# Mutating a minibinder against a bacterial AsnC family regulator

The target is an AsnC family transcriptional regulator from bacteria.

Target sequence: MYKDLQLKIIERLRHDGRASLREIAQELDTSATTVSKHVERLEEQGILRGFKPILDYSKLGFPITIVTQIKAKGNLIPKIVETLKQDDCLTHVYEITGEFDILAIGKFRDQESMNREIKRLLGHPAIEETNTSVVLSIVKEDAEIRLQ

Starting binder sequence: MSEKIPEHIHMRKVGDKTEATFVIPPDSTLTITTDDDGATYLFENRTPEPTTVRFVGKGIDIRVN

Computed backbone of the complex, before any changes:
């Protein structure tokens, strides 16, 4: 019951992260104080982790997107993960199951910068193998899943 | 207008060298420069189909045009 209201607040903020608490309260027929308390609770629970703009990186001069899978040498995944956390070319880094250990998504200005990063990754002593697909088109990115 | 970039890049360490496999687009040229000898190698794809190039070397840098 109160979870229904929290989900509606989440849905509204997903639609417009700049929506004011008053606007949300008005739309949901409740008080701004009630909305504020629910948002605080979502933050305390770690469900609402923050707000960031959604960007079109192609229009910002980063038209190249890659998906790369990385195979670690021995059991050195933690070392690679620490390196990749600091890598400003990568928007997503996942530890995965299967033949490869890590999947990452990167954004680049041009062929030269992309190739330099791929070479740099393989130069890492803990990396044995990289398998990189250049994204043909971005069909969907920054999408939301259904919560109800 | 078509941009010429690799469609796929697979790199695997084999001893002290890298075994690399590239898929390059139709009507393109792959240029490979290596760190160990500084040599430049050219592979042309003059067909309407993507093509696969396999190369073994150290410190491989590439460009597709």

All structures and outcomes described here are computed predictions, and none has been measured.

Round 1. Glu7Arg/Asp61Leu/Val64Phe is applied to the starting design. In the binder, Glu7 pairs backbone to backbone with target Val134, Asp61 forms a salt bridge with target Lys119, and the Val64 backbone hydrogen bonds to target Gln111. The variant is predicted to bind far worse and is discarded. It has no reliable docked position, so the loss of the charge pairing with Lys119 is only one possible cause.

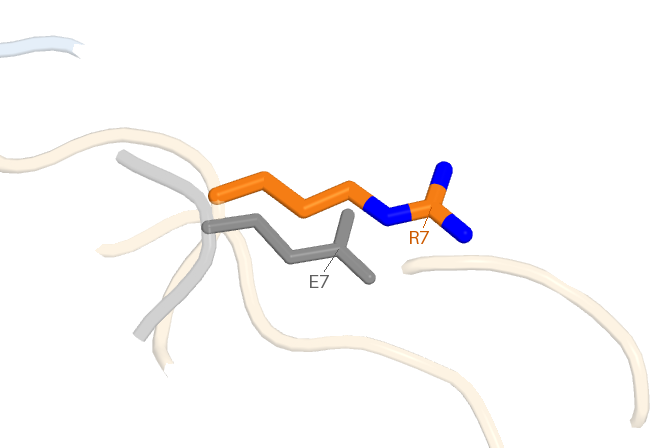
Glu7Arg is shown with the old side chain gray and the new one orange; target residues, blue in close-ups, are too distant to appear here. In every panel, a dashed line is a polar contact in that particular model; the text goes by what most predictions agree on, which may be fewer bonds.

Round 2. Ile9Asn/Gly59Tyr/Ile62Lys replaces an isoleucine that rests against target Ile118 and pairs with target Thr132, a loop glycine that grazes target Lys119, and an isoleucine that contacts target Asn115. The set is predicted to be strongly deleterious. The binder cannot be placed with confidence, and no contacts single out a cause.

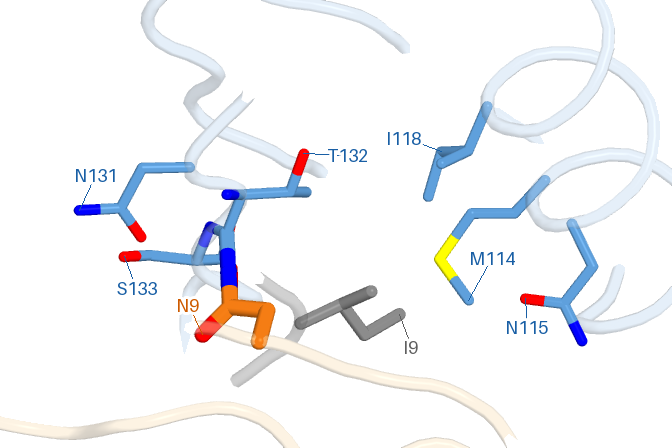
Ile9Asn is shown with target residues including Asn115, Ile118 and Thr132.

Round 3. The mutations are Pro6Ala/Met11Asn/Ile62Pro. Loop residue Pro6 lies against target Met114, Met11 in the binder's first strand touches target Ile118 and Leu122, and Ile62 in its sixth strand meets target Asn115. This design is predicted to bind better and becomes the running best. Ala6 only brushes target Val134, Asn11 keeps Leu122 and the backbone pairing with target Thr130, and Pro62 preserves the packing and backbone hydrogen bond to Asn115. Packing is lost overall, so the contacts do not explain the gain.

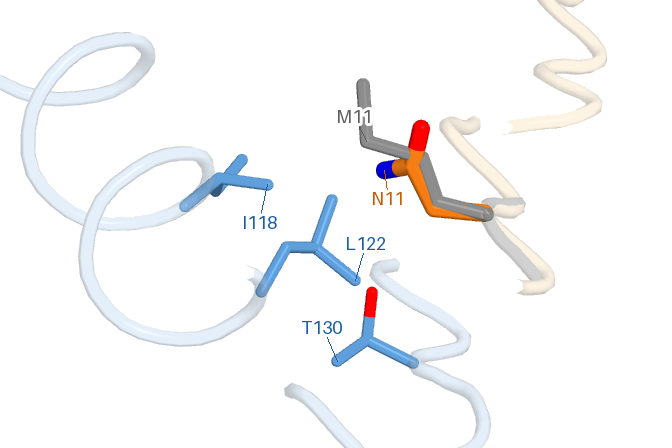
Met11Asn is shown beside target Ile118, Leu122 and Thr130.

Round 4. Glu7Leu/Thr47Ser alters the strand residue paired with target Val134 and a loop threonine with no lasting target contact. Predicted binding is far worse than for the running best. No dependable complex emerges, and the earlier contacts do not reveal why.

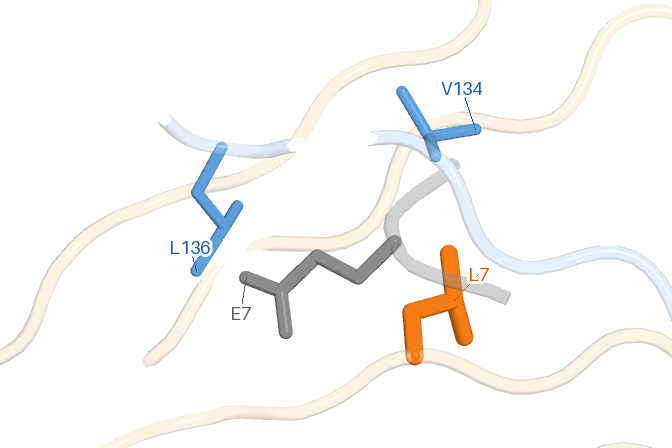
Glu7Leu is shown near target Val134 and Leu136.

Round 5. Glu7Leu/Gly38Asp combines the same mutation opposite target Val134 with one at a loop glycine outside the interface. The pair is predicted to be beneficial, and both mutations join the running best. Leu7 keeps the backbone pairing, while Asp38 makes no lasting contact. Binder His8 gains packing and a hydrogen bond with target Thr132, and Asn11 adds a hydrogen bond to target Thr130, although binder Asp35 loses its salt bridge to target Lys119. A closer fit along the strand may account for the gain. Since round 4 shares Glu7Leu, the contrast points to the loop mutations, whose contacts do not explain it.

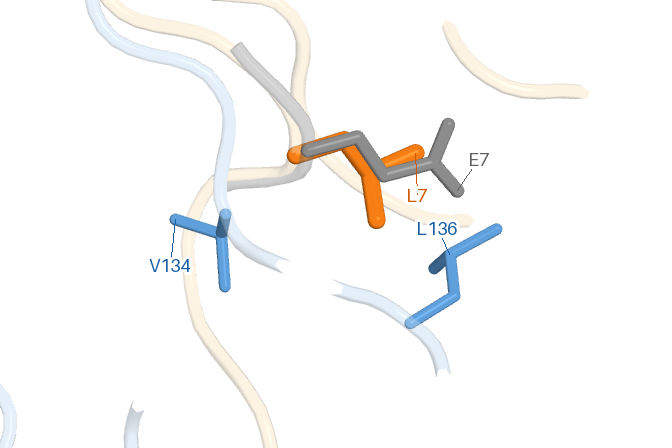
Glu7Leu is drawn with target Val134 and Leu136.

Round 6. His8Thr/Asn11Arg/Arg12Tyr falls entirely within the binder's first strand. His8 hydrogen bonds to target Asn131, Thr132 and Ser133, Asn11 contacts target Leu122 and Thr130, and Arg12 leans on target Glu129. The result is predicted to bind far worse. Its placement is uncertain, but threonine may be too short to replace histidine's hydrogen bonds, and arginine may crowd position 11.

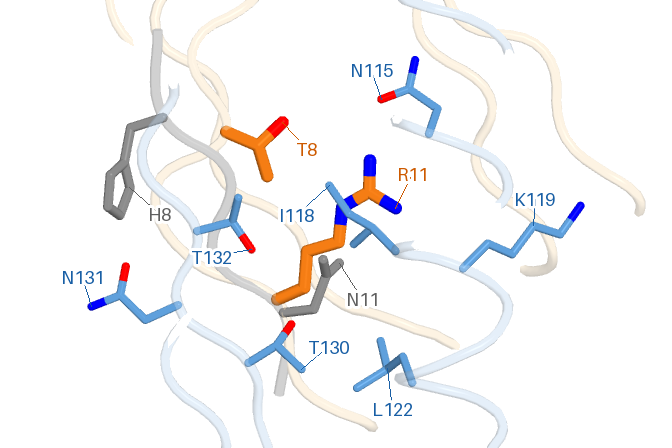
Asn11Arg and His8Thr are shown with target residues including Leu122, Thr130, Asn131 and Thr132.

Round 7. His8Tyr/Arg63Glu/Val64Ile changes the same histidine and part of the sixth strand. There Arg63 packs against target Gln111 and forms a salt bridge with target Glu112, while the Val64 backbone bonds to Gln111. These mutations are predicted to be strongly deleterious. Tyr8 contacts only target Asn131, Glu63 scarcely reaches Gln111, and Ile64 keeps its backbone bond. Likely costs are the reduced hydrogen bonding at position 8 and a negative charge placed near Glu112.

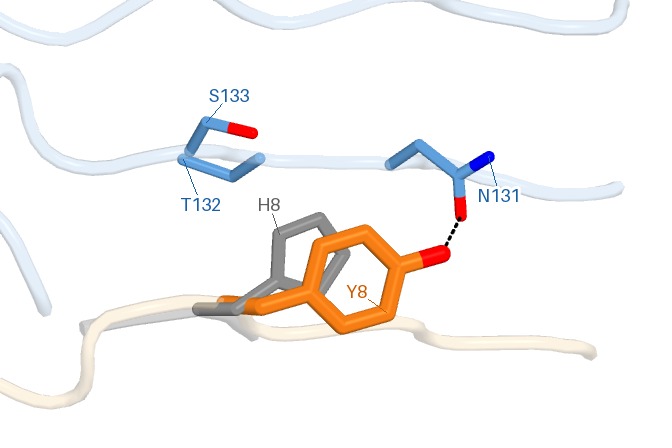
His8Tyr is shown opposite target Asn131, Thr132 and Ser133.

Round 8. Met1Tyr/His8Lys/Val64Asp affects the binder's first residue, which has no stable contact, along with the histidine facing target Asn131 to Ser133 and the valine bonded to target Gln111. The design is predicted to bind much worse. Lys8 bonds only to Ser133, and neither Tyr1 nor Asp64 engages the target. Binder Lys4 also loses its bond to Gln111, and the salt bridge to target Lys119 passes from binder Asp61 to Asp35. A flexible lysine probably cannot reproduce the ring's contacts, and the losses at Gln111 may add to the cost.

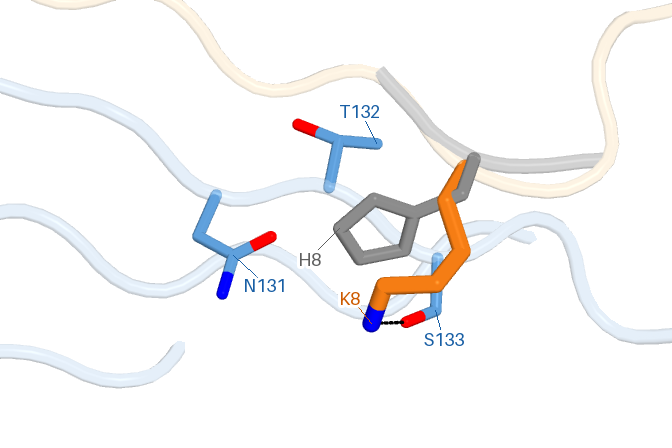
His8Lys is shown with target Asn131, Thr132 and Ser133.

Round 9. His8Asn/Lys13Thr changes the histidine facing target Asn131 to Ser133 and a lysine farther along the strand. Lys13 pairs with target Glu128, packs against target Leu122 and Ile127, and hydrogen bonds to the target backbone at Leu122, His124 and Ile127. The pair is predicted to be strongly deleterious, with no trustworthy docked structure. Lysine's long, positive side chain suits the exposed carbonyls where a target helix ends, and threonine probably cannot reach them.

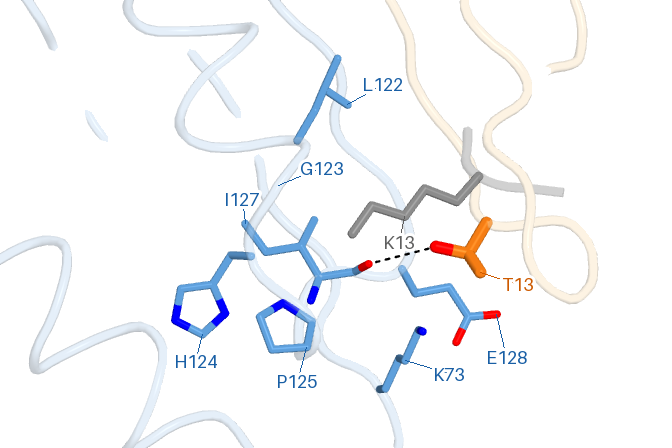
Lys13Thr is shown among target residues including Leu122, His124, Ile127 and Glu128.

Round 10. Ala6Pro/Lys13Ala restores proline where alanine skims target Val134, and shortens the lysine that reaches target Leu122, His124 and Ile127. The variant is predicted to bind worse. Pro6 packs against target Gln111 and Met114, but Ala13 contacts only target Glu128. The loss at the helix end plausibly outweighs the added packing, though reversing a mutation from round 3 may also matter.

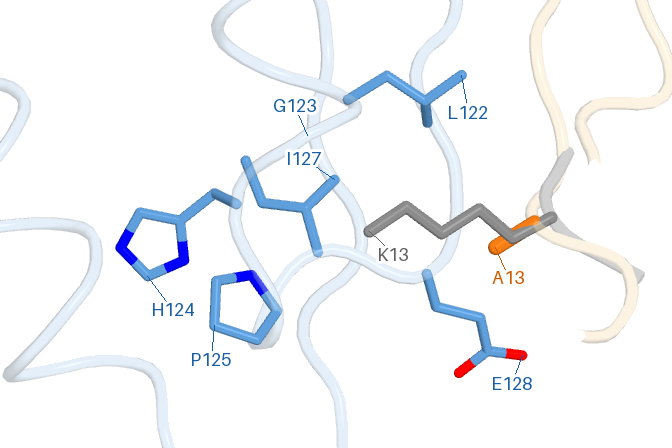
Lys13Ala is shown with target residues including Leu122, Ile127 and Glu128.

Round 11. Next comes Ile9Arg/Lys13His/Gly59Tyr. In the running best, Ile9 only pairs with the backbone of target Thr132, Lys13 caps the target helix, and Gly59 grazes target Lys119. Predicted binding is far worse. Arg9 gains contacts with target Asn115 and Ile118, and Tyr59 remains peripheral. His13 keeps target Leu122 and Glu128 but loses His124 and Ile127, suggesting that a ring makes an incomplete cap.

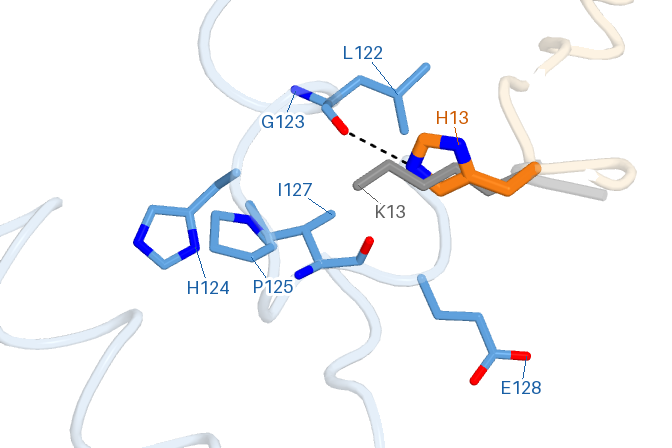
Lys13His is shown near target Leu122, His124, Ile127 and Glu128.

Round 12. Ile5Phe/His8Tyr enlarges a loop isoleucine nestled among target Ile64, Gln111, Met114 and Val134, along with the histidine bonded to target Asn131 to Ser133. The change is predicted to be deleterious. Phe5 retains only Gln111 and Val134, while Tyr8 packs against Asn131 and Thr132 but hydrogen bonds only to Asn131. Binder Asp61 also parts from target Lys119. Either larger side chain may fit its site less closely.

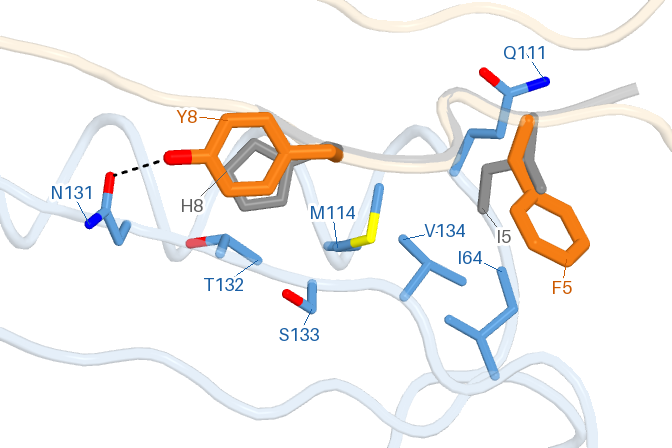
Ile5Phe and His8Tyr are shown with target Ile64, Gln111, Met114 and Asn131 to Val134.

Round 13. Ile9Gln/Arg12Lys replaces the residues that pair with target Thr132 and lean on target Glu129, respectively. The combination is predicted to be neutral, so the running best stays. Gln9 keeps the pairing, hydrogen bonds to target Asn115 and touches target Ile118, and Lys12 still meets Glu129. These gains may be offset by lost packing between binder His10 and Glu129, and between binder Lys13 and target Ile127.

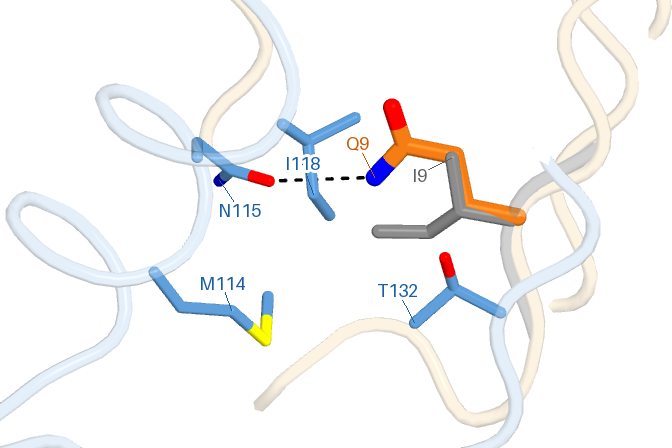
Ile9Gln is shown with target Met114, Asn115, Ile118 and Thr132.

Round 14. Ile9Phe/Arg63Gly again changes the partner of target Thr132, and removes the side chain that contacts target Gln111 and Glu112. This design is predicted to bind far worse. Phe9 packs against target Met114, Thr132 and Val134, but Gly63 cannot form the salt bridge. Binder Lys4 and Asp61 also lose their target contacts. Glycine may loosen the sixth strand, although a disturbance from the bulky phenylalanine cannot be excluded.

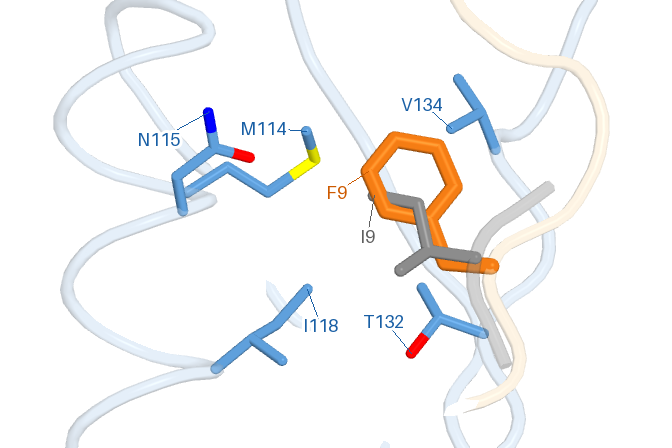
Ile9Phe is shown among target Met114, Asn115, Ile118, Thr132 and Val134.

Round 15. Asn11Gln/Lys13Trp/Ile60Tyr alters the asparagine touching target Leu122 and Thr130, the capping lysine, and a loop residue that brushes target Lys119. The set is predicted to be strongly deleterious. Gln11 and Tyr60 reproduce their predecessors' contacts, whereas Trp13 loses target His124 and Ile127. As in round 11, an incomplete cap is the likely weakness.

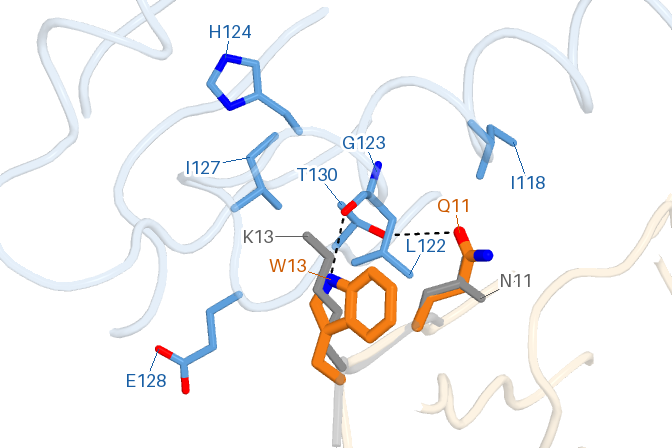
Lys13Trp and Asn11Gln are shown with target residues including Leu122, His124, Ile127 and Thr130.

Round 16. Ala6Gly/Leu7Tyr/His8Asn changes consecutive residues: Ala6 skims target Val134, Leu7 pairs with it, and His8 engages target Asn131 to Ser133. The variant is predicted to bind worse. Gly6 and Tyr7 keep the earlier contacts, and Asn8 preserves histidine's hydrogen bonds but not its packing. The ring itself may therefore matter, though glycine's flexibility could also contribute.

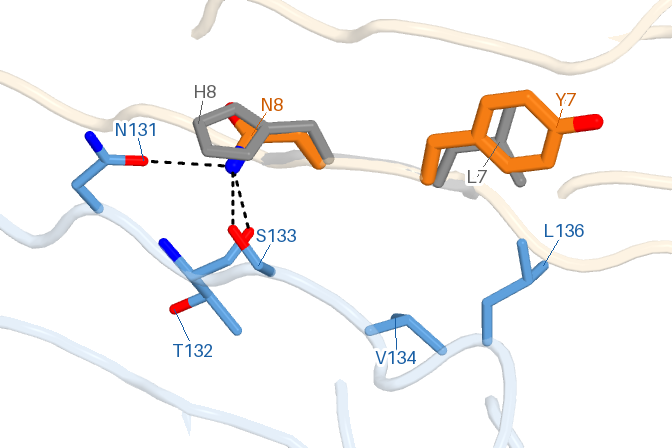
His8Asn and Leu7Tyr are shown beside target Asn131 to Val134 and Leu136.

The overall best design comes from round 5 and carries Pro6Ala/Glu7Leu/Met11Asn/Gly38Asp/Ile62Pro. It is predicted to bind far better than the start, with a confidently modelled interface.

Final binder sequence: MSEKIALHIHNRKVGDKTEATFVIPPDSTLTITTDDDDATYLFENRTPEPTTVRFVGKGIDPRVN

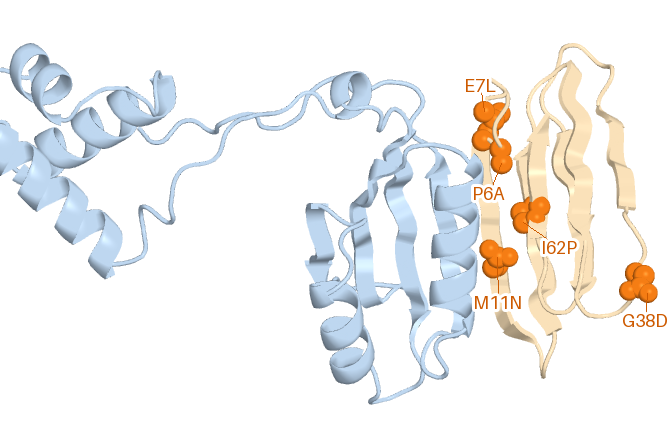
The final complex shows the target in pale blue and the binder in pale orange, with side chains that differ from the start as orange spheres.

The predictions favor a binder whose first strand extends the target's sheet, pairing binder positions 7, 9, 11 and 13 with target Val134, Thr132, Thr130 and Glu128. They favor histidine at 8, which combines hydrogen bonds with packing, and lysine at 13, which reaches the backbone at the helix end. Every replacement at either position accompanies worse predicted binding, although none is made alone. Leucine at 7 and asparagine at 11 fit this strand, and glutamine at 9 with lysine at 12 is tolerated.

Beside the strand, the predictions favor a branched hydrophobic residue, Ile5, against target Ile64, Met114 and Val134. The binder's sixth strand complements the target helix, with an acid at 61 facing Lys119, a base at 63 facing Glu112, and the backbones of Pro62 and Val64 bonding to Asn115 and Gln111. They argue against short or aromatic side chains at 13, replacing the histidine at 8, and removing the charges at 61 or 63, even when another mutation adds contacts elsewhere.